The target is a nucleoside 2-deoxyribosyltransferase from Bacillota, or possibly one domain of it: MKFYIASGLQNHEQVRSLAKLLKNSGWTHTYDWTSLLYDRTSHVSEKTTDIETLRHIGEQEYNGVKQADVVIILTPQGRGTHTEFGMAIALGKIIYLCHEDDTYFKCDDNTSAFYWLPEVKHLIGNTDYIAAQLLKACFHPHLKA

The starting design is an 86-residue minibinder: SKRILELLEELEKEFDEDGQKYIRKMIKLAKELENGEIDPEEALEKFLDVLVEFAEETSDKGKGSSENISELMIIYAALYEEAQQQ

The two are predicted to dock like this:
Amino acid sequence: MKFYIASGLQNHEQVRSLAKLLKNSGWTHTYDWTSLLYDRTSHVSEKTTDIETLRHIGEQEYNGVKQADVVIILTPQGRGTHTEFGMAIALGKIIYLCHEDDTYFKCDDNTSAFYWLPEVKHLIGNTDYIAAQLLKACFHPHLKA
Amino acid sequence: SKRILELLEELEKEFDEDGQKYIRKMIKLAKELENGEIDPEEALEKFLDVLVEFAEETSDKGKGSSENISELMIIYAALYEEAQQQ
């Protein structure tokens, strides 16, 4: 199973934790955008980089979504996260919208009509629960020779 | 197989009493698989059910031990790989 995780930059530690669990289970991370926090002079952000670097980042993240079987929206905050969510919907990806509590899953100002599309599945829980549920929900018995 | 069972038995020593009940469920599944009482697909599916139960309990207690569940994920991957070779 190939996966991409869309989330805000401030949530990079949870993204790394979830990615580690899924990779340990045999899943493939299509693009780890959190790697930018270690591959440059410590703490690179979009606010401190040039347009050419931003274009490259955009291309990498777009290709990461395109190559994924499953797109995981880990806390739906920020412009980039919602852009990738929209790409995942339009590309017909398997989509899990995830958060630790029900903040985004009530009929109030924190939700969006797009979170409630039939193809958008919801998971509420911590990182371990989200990882375990993803493995169970995406289990495909391709064990025949 | 025997390798999966050995890994689970070593992990049992590292888990607390609450975690050990889930490891013992997984050990039972590994023995049933080795004895031919269940097939590899059934063993994997039941292993995932136990994994979800473990994650739910640690979530309820507010203690996410991603190191413990990470080891179980590695064992799941090894079991999956063995099943694909049959």

The site comprises the target's helical residues Leu21, Asn24 and Ser25, a second helical stretch from Asp128 to Lys136, and nearby loops carrying Asn126, Phe139, Pro141 and Leu143. The binder meets it mainly through helices 3 and 4, and all mutations are in the binder. The structures and effects described here are a model's predictions, unverified by experiment.

## Mutant 1

Ala77, which rests on target Ser25, changes to Gln, and Tyr80, which grazes target Phe139, His140 and Leu143, to Ile. Affinity will probably decrease. Gln77 hydrogen-bonds to target Asn24 and touches Leu21, and Ile80 also meets Asn24, but binder Ser70 and Met73 lose their hold on that residue. The new contacts seem to displace the old, and the starting design stands.

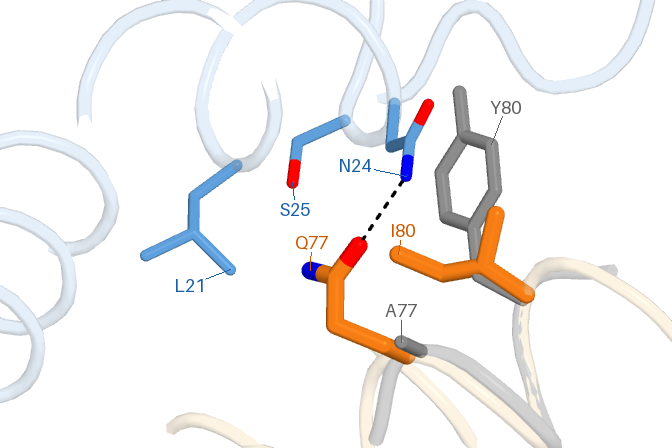
Ala77 to Gln and Tyr80 to Ile near target Leu21, Asn24 and Ser25, with the old binder overlaid on the new pose (old side chains gray, new orange, target blue). Dashes in these pictures mark polar contacts in a single prediction; a bond that most other predictions lack is treated as absent in the text.

## Mutant 2

Leu51 to Met alters a light contact with target Ala132 and Leu135, and Ser70 to Leu removes a hydrogen bond to target Asn24. Predicted engagement wanes sharply. No reliable pose emerges, so neither mutation can be singled out.

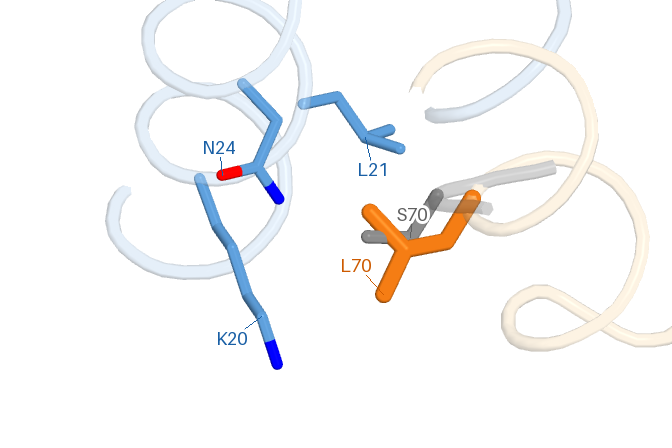
Ser70 to Leu beside target Lys20, Leu21 and Asn24.

## Mutant 3

Glu56, lying against target Tyr129, changes to Lys, and Gln84, at the fringe of target His142 and Leu143, to Glu. Introducing the pair raises predicted affinity, and both are carried forward. Lys56 keeps the Tyr129 contact and Glu84 stays peripheral, while binder Ser66 gains backbone and side-chain hydrogen bonds to target Asp128. A positive charge may suit the vicinity of that aspartate, although neither mutation is tested alone.

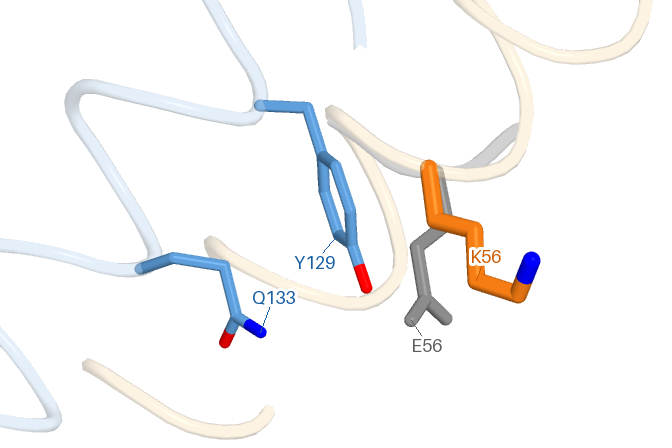
Glu56 to Lys beside target Tyr129 and Gln133.

## Mutant 4

The mutations are Leu48 to Met, Asp49 to Gly, Ala55 to Arg and Ile74 to Lys. Leu48 covers target Leu135, Lys136 and Phe139; Asp49 forms a salt bridge with target Lys136; Ala55 meets target Asp128 and Tyr129; and Ile74 touches target Asn24. Modelled binding falls far below the best design so far. The pose is uncertain, with the missing salt bridge and crowding by arginine both plausible causes.

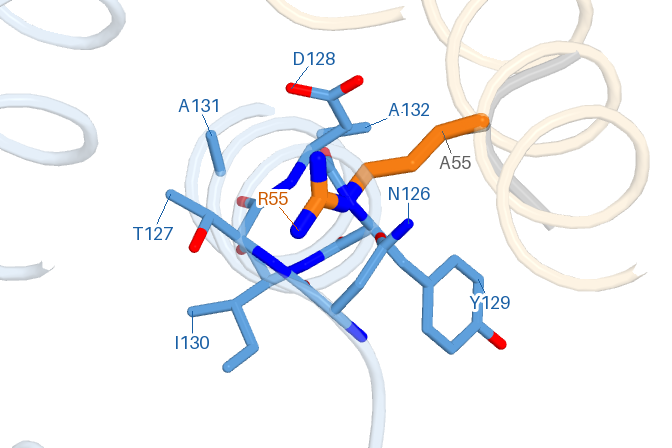
Ala55 to Arg, overlaid on the earlier pose near target Asp128, Tyr129 and Ala132.

## Mutant 5

Glu67 to Gln neutralizes the salt-bridge partner of target Lys20, and Ala77 to Val enlarges the side chain on target Ser25. The interface is predicted to bind much worse. Gln67 disengages, Val77 stays on Ser25, and binder Met73 shifts from target Asn24 and Ser25 toward Leu21 and Ala132. Either the lost charge pair or the branched valine could be responsible.

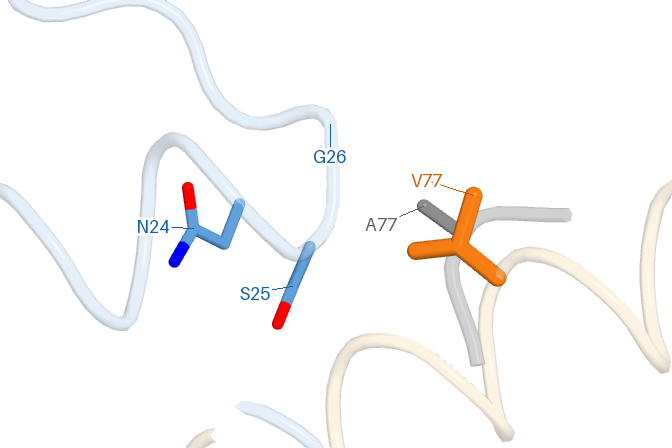
Ala77 to Val beside target Asn24, Ser25 and Gly26.

## Mutant 6

Leu51, against target Ala132, changes to Ile, and Tyr80, against target Leu143, to Phe. Affinity is expected to drop. Phe80 retains its contact, but Ile51 only brushes Ala132 and binder Val52 leaves target Gln133. Looser packing may outweigh a new salt bridge from binder Glu45 to target Lys136.

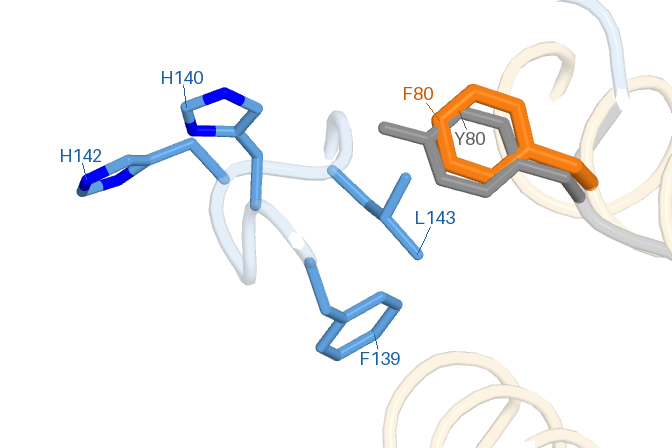
Tyr80 to Phe near target Phe139, His140 and Leu143.

## Mutant 7

Glu45, which touches target Phe139, changes to Asn, and Glu81, which has no lasting contact, to Ser. Engagement intensifies in the model, making this the best design so far. Asn45 keeps Phe139 and adds a hydrogen bond to target Lys136, while Ser81 remains free. A neutral amide may fit well between an aromatic ring and a lysine, though shedding negative charge at position 81 could also contribute.

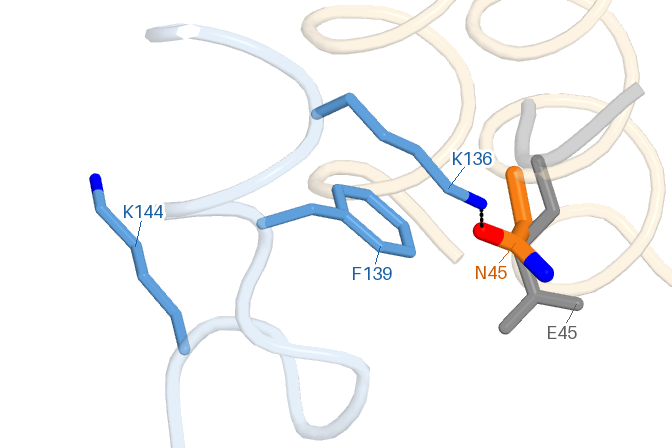
Glu45 to Asn beside target Lys136 and Phe139.

## Mutant 8

Leu48 to Met acts at the target's Leu135, Lys136 and Phe139 patch, while Ala55 to Thr, Lys56 to Asp and Ser65 to Ala alter residues touching target Asp128 or Tyr129, Ser65 only faintly. Together they greatly lower predicted affinity. No dependable pose results, but Thr55 may be too bulky, and Asp56 may be repelled by target Asp128.

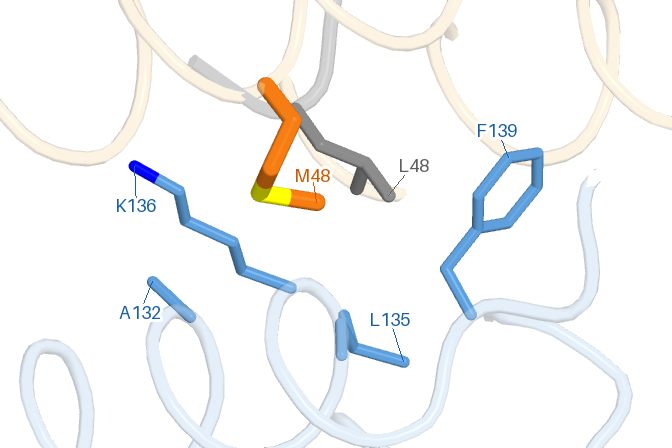
Leu48 to Met near target Leu135, Lys136 and Phe139.

## Mutant 9

Lys56, on target Tyr129, changes to Tyr, and Ser66, hydrogen-bonded to target Asp128, to Asn. Predicted binding underperforms the best design so far. Tyr56 still meets Tyr129, but Asn66 merely skims target Ser17, Leu21 and Asp128. Losing the serine's hydrogen bonds probably costs more than is gained by a new one from binder Ser59 to target Asn126.

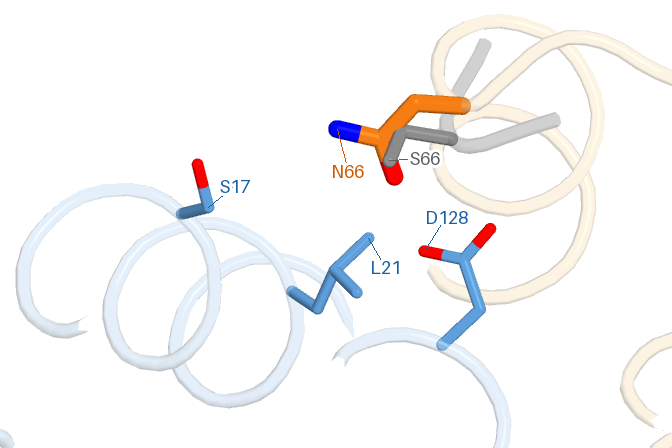
Ser66 to Asn near target Ser17, Leu21 and Asp128.

## Mutant 10

This mutant combines Glu41 to Asn, Asp49 to Tyr, Leu51 to Met and Lys56 to Tyr. The original residues respectively touch the target's Phe139 and Pro141, pair with its Lys136, graze its Ala132 and Leu135, and lie along its Tyr129. The modelled interface binds far worse. The binder cannot be placed reliably, perhaps partly because tyrosine cannot replace the aspartate's charge.

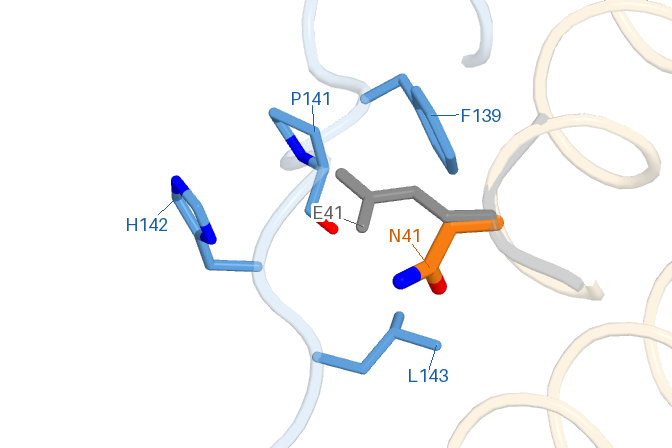
Glu41 to Asn, overlaid on the earlier pose near target Phe139 and Pro141.

## Mutant 11

Ile69, which spans target Leu21 and Asp128, changes to Asn, and Ile74, on target Asn24, to Leu. Affinity will probably fall steeply. Leu74 keeps its contact and Asn69 hydrogen-bonds to Asp128, but Asn69 gives up Leu21 and binder Ser66 loses its backbone bond to Asp128. The polar side chain appears a poor exchange for hydrophobic packing.

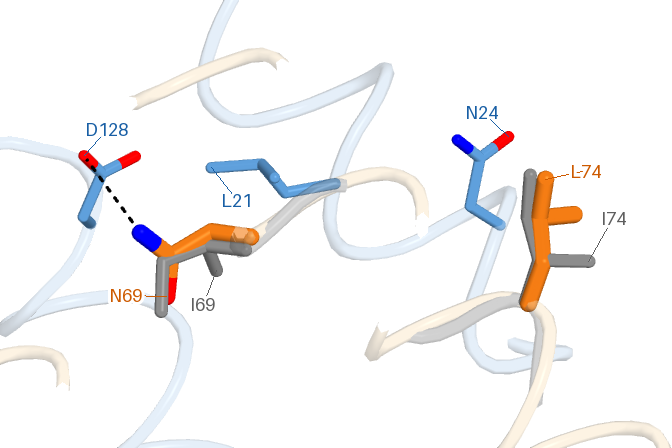
Ile69 to Asn and Ile74 to Leu near target Leu21, Asn24 and Asp128.

## Mutant 12

Ala55, close against target Asp128 and Tyr129, changes to Arg, and Glu84, just reaching target Leu143 and Lys144, to Lys. Computed engagement weakens drastically. The pose is unresolved, but every enlargement of Ala55 so far accompanies a large loss, suggesting too little room even for a residue that could pair with Asp128.

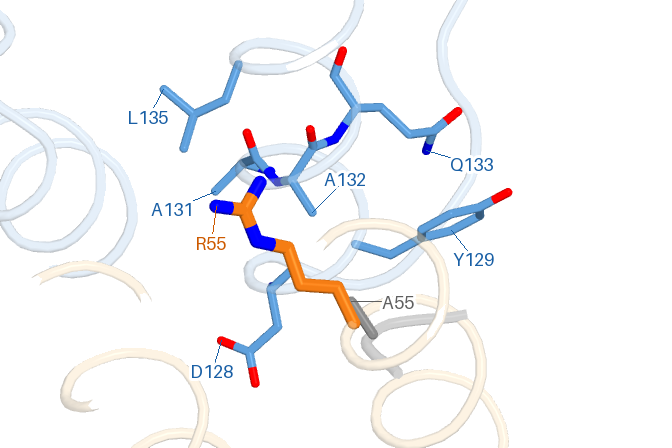
Ala55 to Arg, overlaid on the earlier pose near target Asp128, Tyr129 and Ala132.

## Mutant 13

Tyr76, lightly touching target Ser25 and Phe139, changes to Ile, and Ala77, on Ser25, to Val. These mutations markedly reduce predicted affinity. Ile76 drops out of contact, Val77 remains on Ser25, and binder Asn45 loses target Lys136 and Phe139. As in mutant 5, valine may hold helix 4 in a less favorable position.

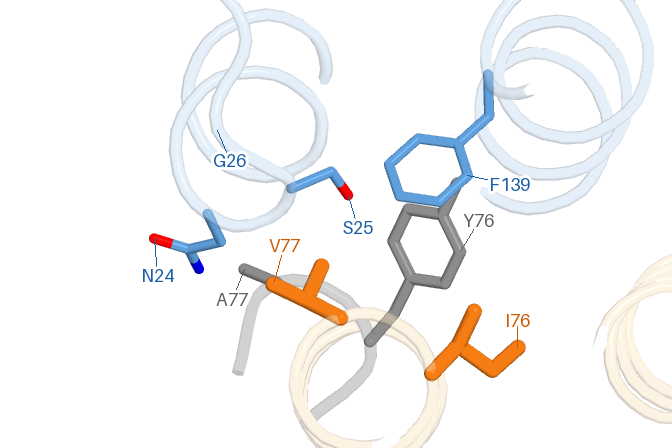
Ala77 to Val and Tyr76 to Ile near target Asn24, Ser25 and Phe139.

## Mutant 14

The mutations are Leu44 to Met, Leu48 to Gln, Ile69 to Met and Met73 to Lys. The leucines both meet target Phe139, Ile69 touches target Leu21 and Asp128, and Met73 reaches target Asn24, Ser25, Ala131 and Leu135. Predicted binding trails the best design so far by a wide margin. No trustworthy pose is found, plausibly because Gln48 and Lys73 bring polar groups onto the hydrophobic surface around target Leu135.

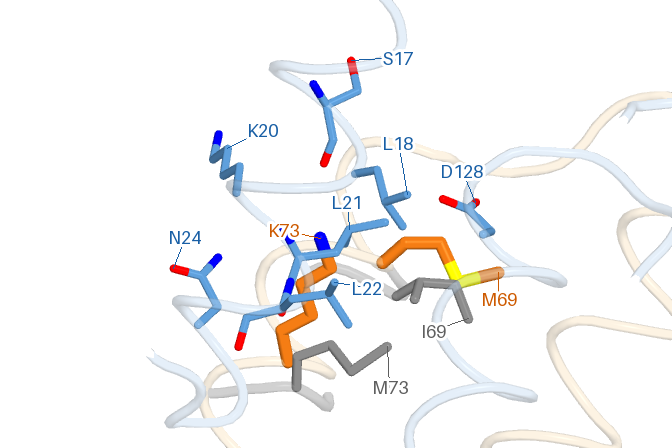
Met73 to Lys and Ile69 to Met, overlaid on the earlier pose near target Leu21, Asn24 and Asp128.

## Mutant 15

Ser59 to Asn, Ile74 to Thr and Ala77 to Gly alter residues touching target Tyr129, Asn24 and Ser25, respectively, while Gln85 to Asn lies outside the interface. The mutant is predicted to bind better, and all four mutations are kept. Asn59 retains Tyr129 and reaches target Asn126, hydrogen-bonding to its backbone. Thr74 and Gly77 make only faint contact, and binder Met73 moves toward target Leu21 and Ala132. Binder Ser66 keeps only its backbone bond to target Asp128. The longer reach of Asn59 and reduced bulk on helix 4 may both help; the Met73 shift alone is no explanation, since mutant 5 shares it.

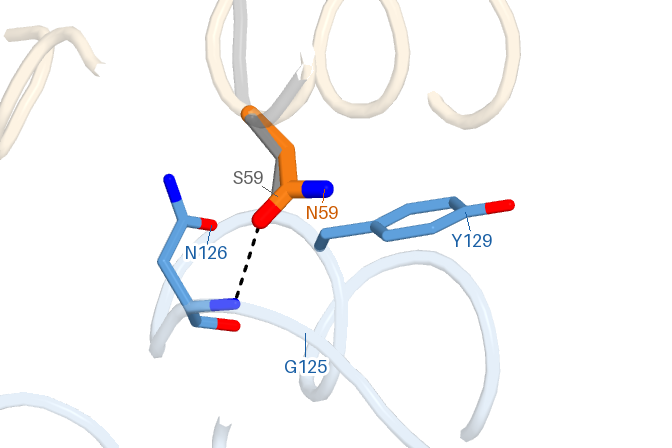
Ser59 to Asn beside target Gly125, Asn126 and Tyr129.

## Mutant 16

Leu51 to Val and Ala55 to Asp alter residues near target Ala132 and Tyr129, respectively. Asn59 to Ser and Ser66 to Leu replace those hydrogen-bonded to target Asn126 and Asp128. Affinity is likely to decrease greatly. The pose is indeterminate, although Asp55 would add both bulk and like charge near target Asp128.

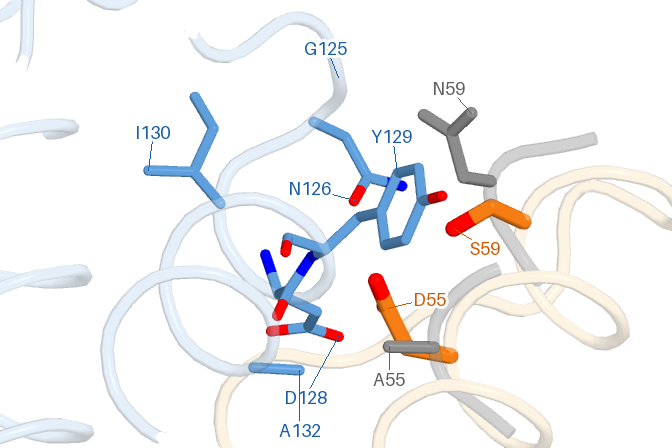
Ala55 to Asp and Asn59 to Ser, overlaid on the earlier pose near target Asn126, Asp128 and Tyr129.

## Mutant 17

The mutations are Glu41 to Pro, Asn45 to Lys, Ser70 to Asn and Met73 to Tyr. Glu41 and Asn45 flank target Phe139, with Asn45 also bonded to Lys136. Ser70 grazes target Leu21 and Asn24, and Met73 fits among target Leu21, Ala131, Ala132 and Leu135. Predicted engagement declines. Asn70 meets Leu21 and Tyr73 hydrogen-bonds to the backbone of target Asp128, but Pro41 disengages, Lys45 loses the Lys136 bond and binder Ser66 releases Asp128. These losses, and possibly repulsion between the lysines, seem to outweigh the gains.

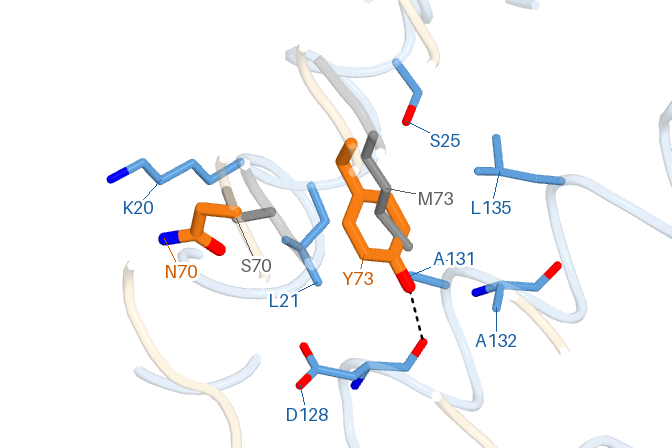
Met73 to Tyr and Ser70 to Asn near target Leu21, Asp128 and Leu135.

## The final design

The best design overall is mutant 15, which also carries the mutations of mutants 3 and 7: SKRILELLEELEKEFDEDGQKYIRKMIKLAKELENGEIDPEEALNKFLDVLVEFAKETNDKGKGSSENISELMTIYGALYSEAENQ

Its modelled interface is confident, and it is predicted to bind far better than the starting design.

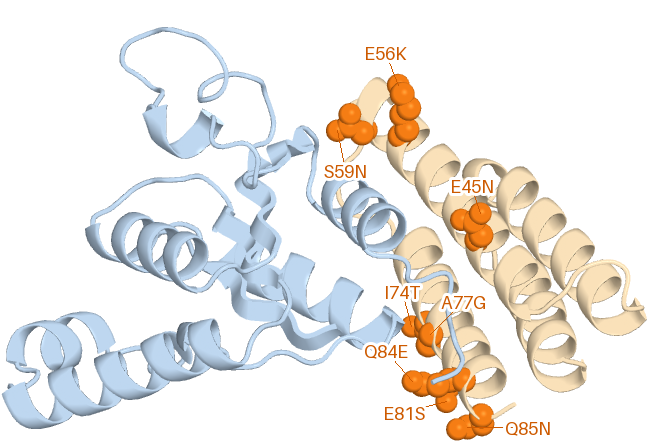
The final complex, with the target pale blue, the binder pale orange and side chains that differ from the start as orange spheres.

Because mutations always come in groups, preferences at individual positions are inferences. The predictions favor a hydrophobic center, with binder Leu44, Leu48, Val52 and Met73 covering the target's Leu21, Ala131, Ala132, Leu135 and Phe139, and with Leu51 and Ile69 retained. Around it, they favor binder Asp49 and Asn45 as polar partners for target Lys136, Lys56 along target Tyr129, Asn59 bonding to the backbone of target Asn126, and Ser66 holding target Asp128.

They also favor small side chains at close approaches: alanine at binder position 55, facing target Tyr129, and glycine or alanine at 77, facing target Ser25. They disfavor enlarging either residue, making the hydrophobic center polar, removing the charge of binder Asp49, or gaining a new hydrogen bond at the expense of established contacts.